Substitutions in a minibinder against a polyketide cyclase

A loop proline, flanked by two leucines, was the most distinctive residue of this site on a polyketide cyclase from Actinomycetota. The starting design, a helical minibinder of 92 residues, surrounded it with hydrophobic side chains and also reached a tryptophan and an arginine on a target helix. All structures and binding outcomes here were predicted computationally, and none was measured.

Target sequence: MADKQRISTTRRISAPAERIFELVTDPDGHVRIDGSGMLVAAGDARRVTRAGDAFEMDMDREPLGDLPLGKYRVRNVVTRIEPDALVEWTVGGVDHPPIGHVYGYALASVDDHTTDVTSYCDWSAVSEKWKARVSWPVVPLTMLEKSLANLDRLVTSPAA

Starting binder: SNLEGLTEEEREEERFFRKVREVLKVLRKNPKLFDLIAALISYYYDNGGRISDDDIRRIMREHGFDSEADFPKVKYAFDVILEAHQNYGYPF

A model of the two together, with the target as the first chain:
Amino acid sequence: MADKQRISTTRRISAPAERIFELVTDPDGHVRIDGSGMLVAAGDARRVTRAGDAFEMDMDREPLGDLPLGKYRVRNVVTRIEPDALVEWTVGGVDHPPIGHVYGYALASVDDHTTDVTSYCDWSAVSEKWKARVSWPVVPLTMLEKSLANLDRLVTSPAA
Amino acid sequence: SNLEGLTEEEREEERFFRKVREVLKVLRKNPKLFDLIAALISYYYDNGGRISDDDIRRIMREHGFDSEADFPKVKYAFDVILEAHQNYGYPF
């Protein structure tokens, strides 16, 4: 099969980058945005502001259905963050380091009212052994597309 | 893959992940058993990281399994999946 190591999708959203960034850097915002159905609740976590910031997330594997995990917990660690432009994080176990794949939101301001938002997963830094053990991508592109649709709705809706 | 340069620890890990793959192959062909293992993992996390053999047997009965005759295969599959997740971080 192809040597793909990244998936991404972009949506033009009628909202300022600052408003979008507030939501995508908020762990509770991740739950509200999530198109996979796997994110249940953020742990006791503050909004992320710098690389190395971490937050725990209660997960349910059932919507994806690929593994018999049911409920579990992850620890996400921010790898890169640029104000109003980028937030990127790893996913790992609470007690184990991540295997190296990242998720992110990249924001490119089109004008004061409009932003191109890219959701992505990149597994290029994953070791060869873990590339072989996991079916990549873990989350299909359609779920990233759904997250961007949810984000659009959340930031452009008058009532939230 | 190239196994000849591996340490004994790395070889043990690869043998373990062969078991994981074999268990998953069985579970994917048996939706009822797949759902039982998922329920046991969920219970483990909901119960503070604890599960007894009696808990396993009870949940097996709730899912329509024979809590005595089926117990060895269920216990084996559960232990393998839990170990993969807990001790190796498999996968997120």
């Amino acid at each position: 099969m192809a040597d793909k190591q990244r998936i991404s999708t972009t949506r033009r959203i009628s909202a300022p980058a600052e408003r979008i960034f507030e939501l995508v850097t908020d762990p509770d915002g991740h739950v509200r945005i999530d198109g996979s159905g796997m994110l249940v609740a953020a742990g006791d976590a503050r909004r992320v502001t710098r690389a190395g910031d971490a937050f725990e997330m209660d997960m349910d594997r059932e919507p994806l259905g690929d593994l018999p995990l049911g409920k579990y917990r992850v620890r996400n660690v921010v790898t890169r963050i640029e104000p109003d432009a980028l937030v990127e994080w790893t996913v790992g176990g609470v007690d184990h380091p991540p295997i190296g794949h990242v998720y992110g939101y990249a924001l490119a301001s089109v004008d004061d009212h409009t932003t191109d938002v890219t959701s992505y997963c990149d597994w290029s830094a994953v070791s060869e052994k873990w590339k072989a053990r996991v079916s990549w991508p873990v989350v299909p592109l359609t779920m990233l597309e759904k997250s961007l649709a949810n984000l659009d709705r959340l930031v452009t809706s008058p009532a939230a | 893959s190239n196994l000849e340069g591996l340490t004994e620890e790395e070889r043990e890990e690869e043998r373990f992940f062969r078991k994981v793959r074999e268990v998953l192959k069985v579970l994917r062909k048996n939706p009822k058993l797949f759902d039982l293992i998922a329920a046991l993992i969920s219970y483990y996390y909901d119960n503070g990281g604890r599960i007894s053999d009696d808990d396993i047997r009870r949940i097996m009965r709730e899912h329509g399994f024979d809590s005595e005759a089926d117990f060895p295969k269920v216990k084996y599959a559960f232990d393998v999946i839990l170990e993969a997740h807990q001790n190796y971080g498999y996968p997120f």

Each variant was built on the template, meaning the best design up to that point. The first carried F34I in binder helix 2, where the phenylalanine lay against target D66, L67 and the proline, P68. The substitution was predicted to weaken binding. Isoleucine reached only P68, suggesting that the broad ring was needed to cover the loop.

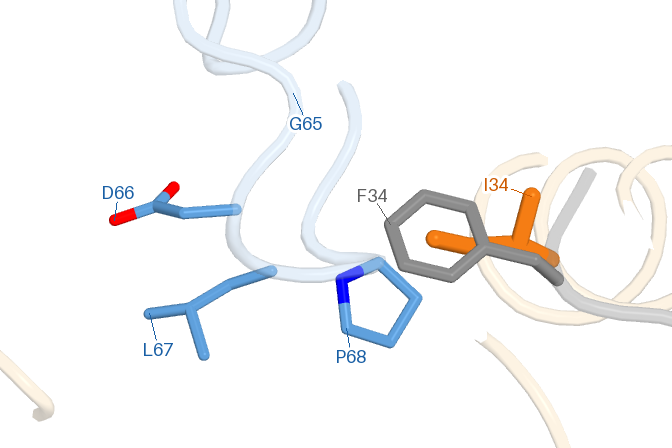
F34I, with the old side chain in gray, the new one in orange and target G65, D66, L67 and P68 in blue. In every panel, a dashed line is a polar contact in that particular model; the description keeps to bonds found in a majority of the models.

In binder helix 1, E14F replaced a glutamate that formed a salt bridge with target R133. By the model, this variant was less likely to bind. The phenylalanine found no steady partner, so a charge pair was apparently given up for nothing in return.

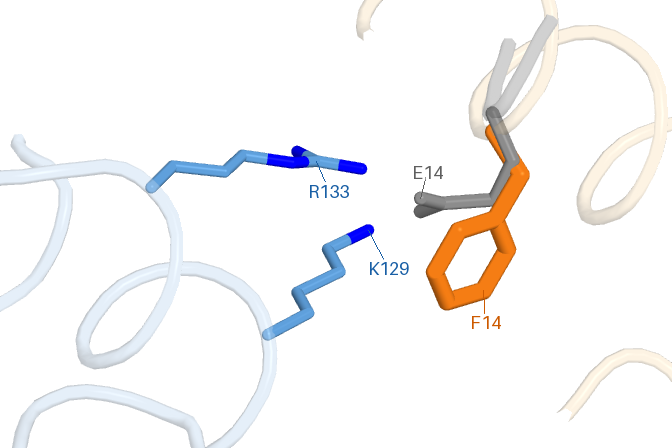
E14F beside target K129 and R133.

Y45H exchanged one ring for another in helix 2, where the tyrosine rested on target Y72. This was predicted to strengthen binding, and the variant became the template. Histidine kept the same partner; the smaller ring may have fitted more comfortably, though the contacts alone did not explain the gain.

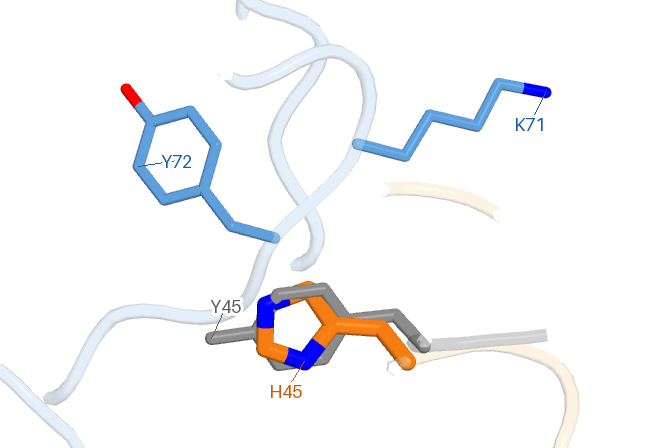
Y45H with target K71 and Y72.

A38G removed a helix 2 methyl group that touched target P68. Predicted binding hardly changed, and the template kept its alanine. Glycine only grazed target P68, L69 and G70, so the methyl probably contributed little.

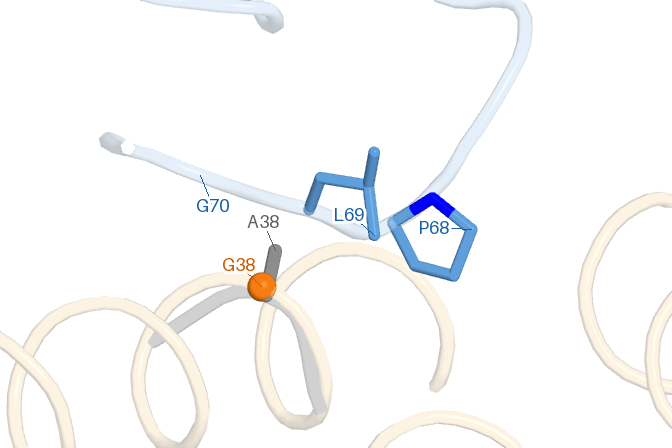
A38G against target P68, L69 and G70.

S52T altered a binder loop residue with no lasting target contact. The model found the variant about as likely to bind, and it was not kept. Threonine also stayed clear of the target, presumably why it made no difference.

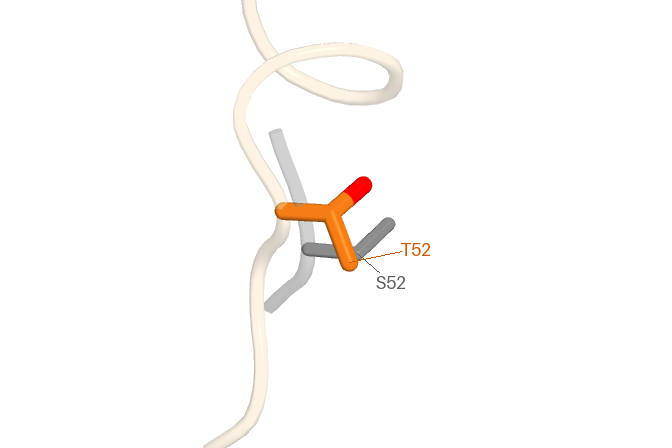
S52T, with no target residue near enough to show.

The next variant combined H45Y, undoing the substitution beside target Y72, with F92S at the binder's C terminus, where the backbone hydrogen bonded to target R61. The pair was predicted to weaken binding greatly. The restored tyrosine met target Y72 and R73, while serine only brushed the surface around target V91, G92 and H101. Binder R28 also lost its hydrogen bond to the target D66 backbone. Reversing an earlier gain and removing a large hydrophobic group may both have hurt.

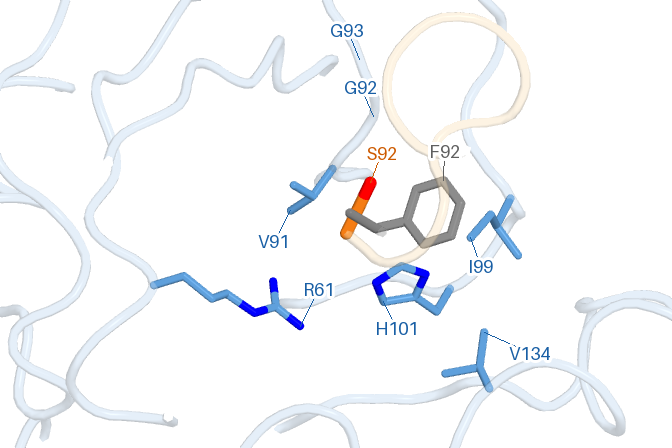
F92S among target R61, V91, G92, I99 and H101.

G89K put a long side chain on a glycine in the binder's terminal loop that had lightly touched target H96. The result was less likely to bind, by the model, even though lysine made contact with target G93 and H96. The loop may have depended on glycine's backbone freedom.

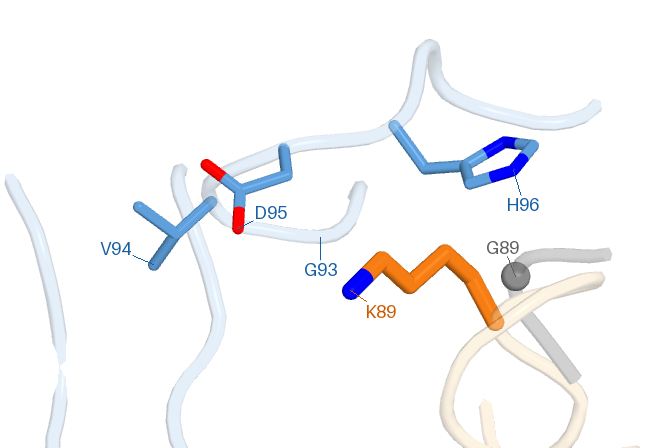
G89K near target G93, V94, D95 and H96.

E14W and Q86I came together, one at the salt bridge to target R133 and the other at a helix 4 residue that skimmed target H96. Predicted binding stayed about level, and neither was retained. Tryptophan made no steady contact, and isoleucine remained peripheral. The bridge was lost here as in E14F, so either it was dispensable or something in this pair compensated.

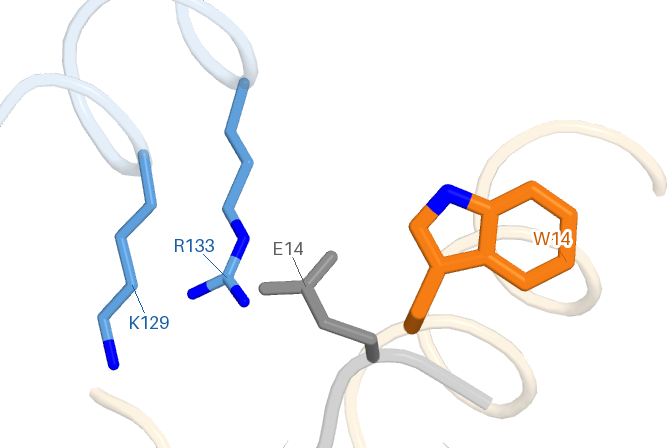
E14W beside target K129 and R133.

A38G then returned with Q86T, changing the alanine on target P68 and the glutamine at the edge of target H96. Together they were predicted to strengthen binding, and both entered the template. Since A38G alone had been neutral, the threonine seemed to make the difference, at least alongside glycine. Both new residues made only glancing contacts, which left the gain unexplained.

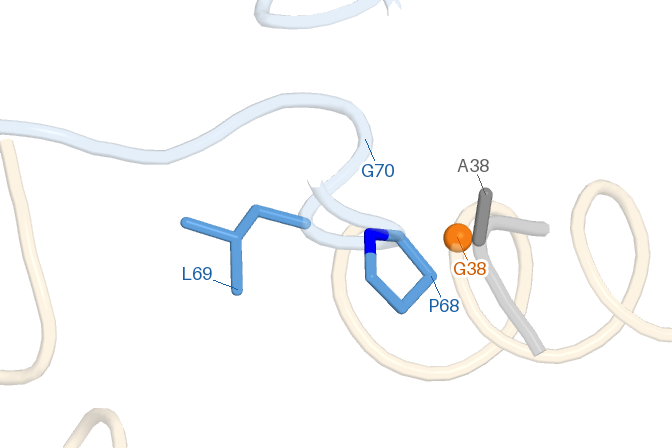
A38G, from the variant with Q86T, facing target P68, L69 and G70.

S42N enlarged a helix 2 serine that hydrogen bonded to the backbone of target K71. The model made this variant far less likely to bind. Asparagine kept the bond and touched target G70, but binder L24, H45 and Y88 came away from target P68, Y72 and W130, respectively. The extra bulk probably shifted the binder, at a cost that new hydrogen bonds elsewhere did not repay.

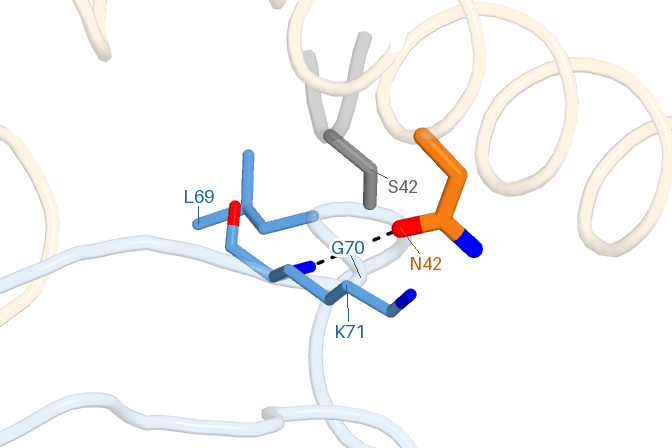
S42N alongside target L69, G70 and K71.

F17E placed an acid in helix 1 where the phenylalanine lay across target W130 and R133. A large weakening of binding was predicted. Glutamate formed a salt bridge with R133 but did not reach W130, and binder E14 lost its own bridge. With binder E13 and E14 already there, another acid probably just competed for the arginine while sacrificing aromatic contact.

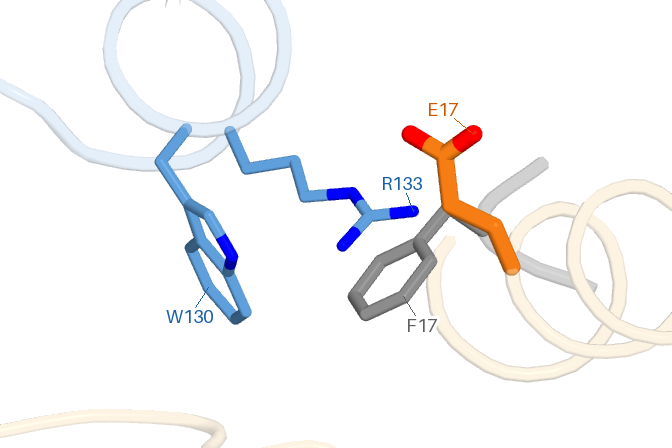
F17E with target W130 and R133.

I37V shortened a helix 2 side chain bordering target P68. It left predicted binding essentially unchanged and was not carried forward. Valine still reached the proline, which suggested that the extra carbon was unnecessary.

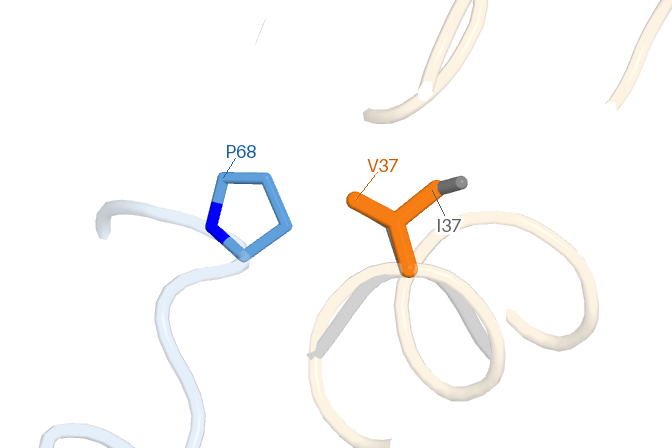
I37V next to target P68.

F17D and G38D introduced acids in place of the ring on target W130 and R133 and the glycine close to target P68, L69 and G70. This variant was much less likely to bind, by the model. Binder D17 paired with target R133, and binder D38 touched target P68 and hydrogen bonded to the G70 backbone. However, binder L24 and L27 lost the proline, and binder Y88 lost target W130. Polar contacts seemed a poor exchange for hydrophobic ones, though neither substitution could be blamed alone.

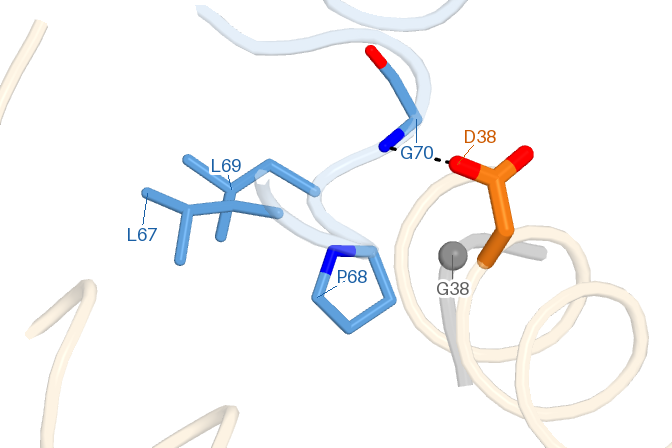
G38D against target L67, P68, L69 and G70.

I41M changed the helix 2 residue that leaned on target L69. Binding was predicted to strengthen, and methionine joined the template. It kept the L69 contact, while binder S42 and H45 settled against target K71 and binder D46 regained a salt bridge to it. The flexible, unbranched side chain may have let helix 2 seat better, outweighing the contacts that binder F17 and Y88 lost with target W130.

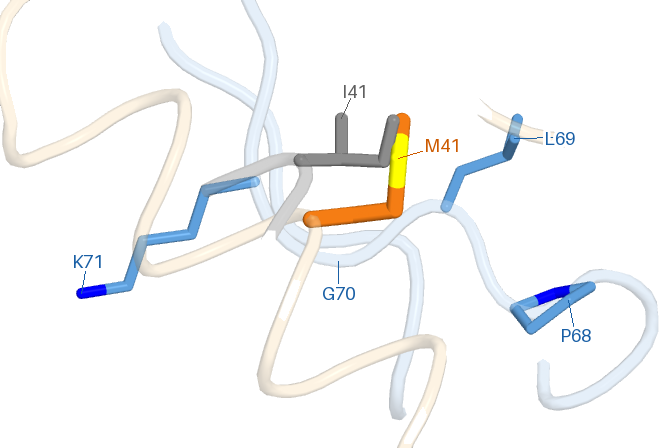
I41M with target P68, L69, G70 and K71.

In helix 4, I81L swapped isomers at a position touching target P68. The model rated this variant less likely to bind. Leucine still met the proline, but hydrogen bonds from binder R28 to target D66 and from binder F92 to target H101 disappeared. The different branching perhaps nudged the whole interface.

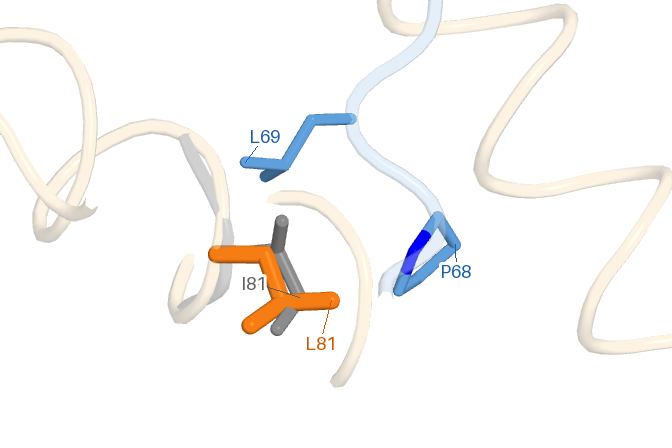
I81L beside target P68 and L69.

P91Q and F92W altered the binder's tail, where the proline touched target L67 and the phenylalanine now lay among target Y72, V74, G92 and G93. Predicted binding was about the same, so the template stood. Glutamine kept a backbone hydrogen bond to target R61 and engaged Y72 and G92, while tryptophan spread over a target patch including V91, I99, H101 and W130. The tail appeared to have traded one adequate arrangement for another.

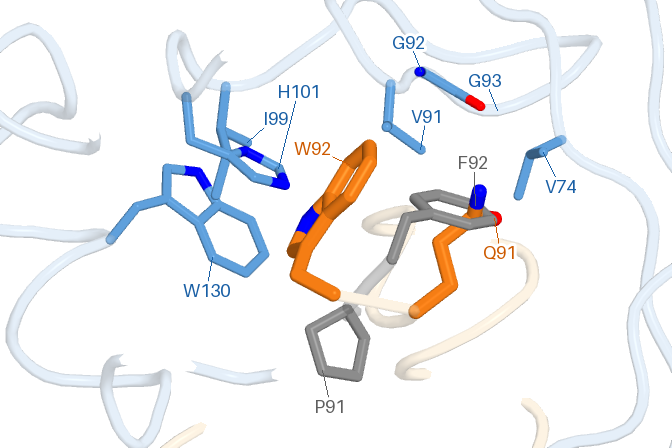
P91Q and F92W among target V74, V91, G92, I99, H101 and W130.

H85Y enlarged a helix 4 ring that sat against target L69 and Y72. The substitution was predicted to weaken binding. Tyrosine retained only Y72, and the binder F92 backbone lost its bond to target H101, as though the longer ring did not fit the same space.

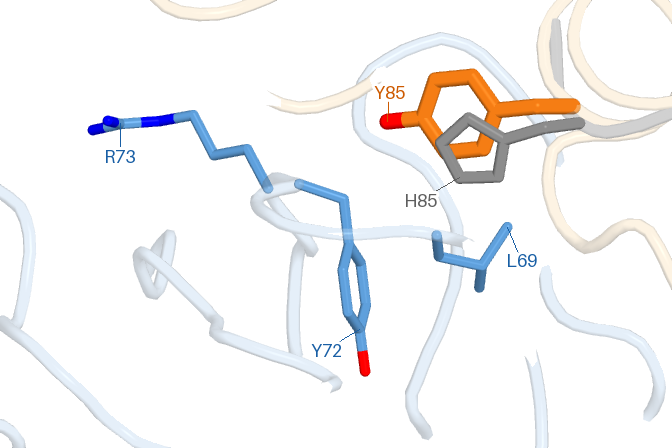
H85Y near target L69, Y72 and R73.

E13R reversed a helix 1 charge that paired with target K129 and R133. With it came Y90V, at a loop tyrosine that contacted target L67, W130 and R133 and hydrogen bonded to the R133 backbone. By the model, the variant was less likely to bind. Both new side chains made only faint contact, and binder P91 moved from target L67 to I99, W130 and V134. Charge repulsion and the missing ring were both plausible causes that this variant could not separate.

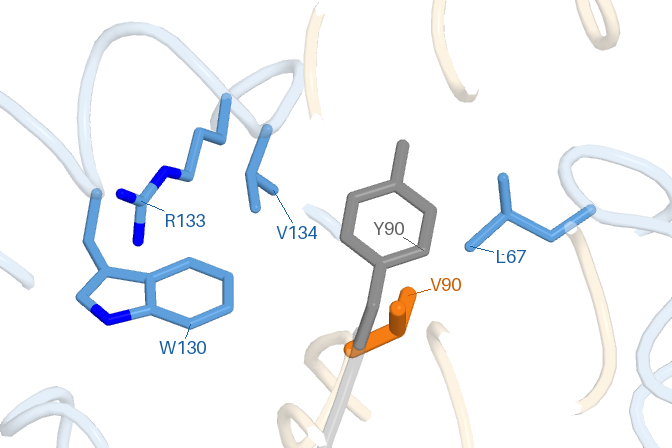
Y90V with target L67, W130, R133 and V134.

The best design was therefore the template carrying A38G, I41M, Y45H and Q86T. By the model, it was far more likely to bind than the starting design, and its interface was predicted with confidence.

Final binder: SNLEGLTEEEREEERFFRKVREVLKVLRKNPKLFDLIGALMSYYHDNGGRISDDDIRRIMREHGFDSEADFPKVKYAFDVILEAHTNYGYPF

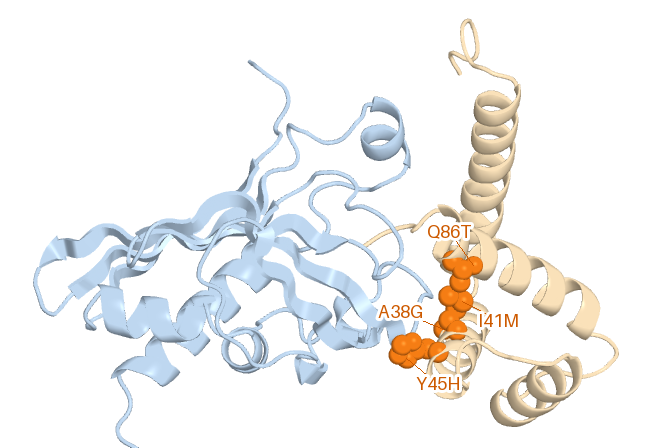
The final complex, with the target in pale blue, the binder in pale orange and the side chains that differ from the start as orange spheres.

Overall, the predictions favored a closely fitted hydrophobic cover over target L67, P68 and L69, supplied by binder L24, L27, F34, I37, M41 and I81. Shape mattered: phenylalanine was preferred at 34, methionine at 41 and isoleucine at 81, while 37 tolerated valine. Near target K71 and Y72, they favored compact binder residues, with serine at 42 and histidine over tyrosine at 45 and 85, and glycine at 38 did well when paired with threonine at 86. Around target W130 and R133, the preferred binder kept rings at 17 and 90 and acids at 13 and, less clearly, 14, and its tail ended in a large aromatic residue. The predictions argued against acids at 17, lysine at 89 and extra bulk at 42, and against accepting a new polar contact at the price of hydrophobic fit.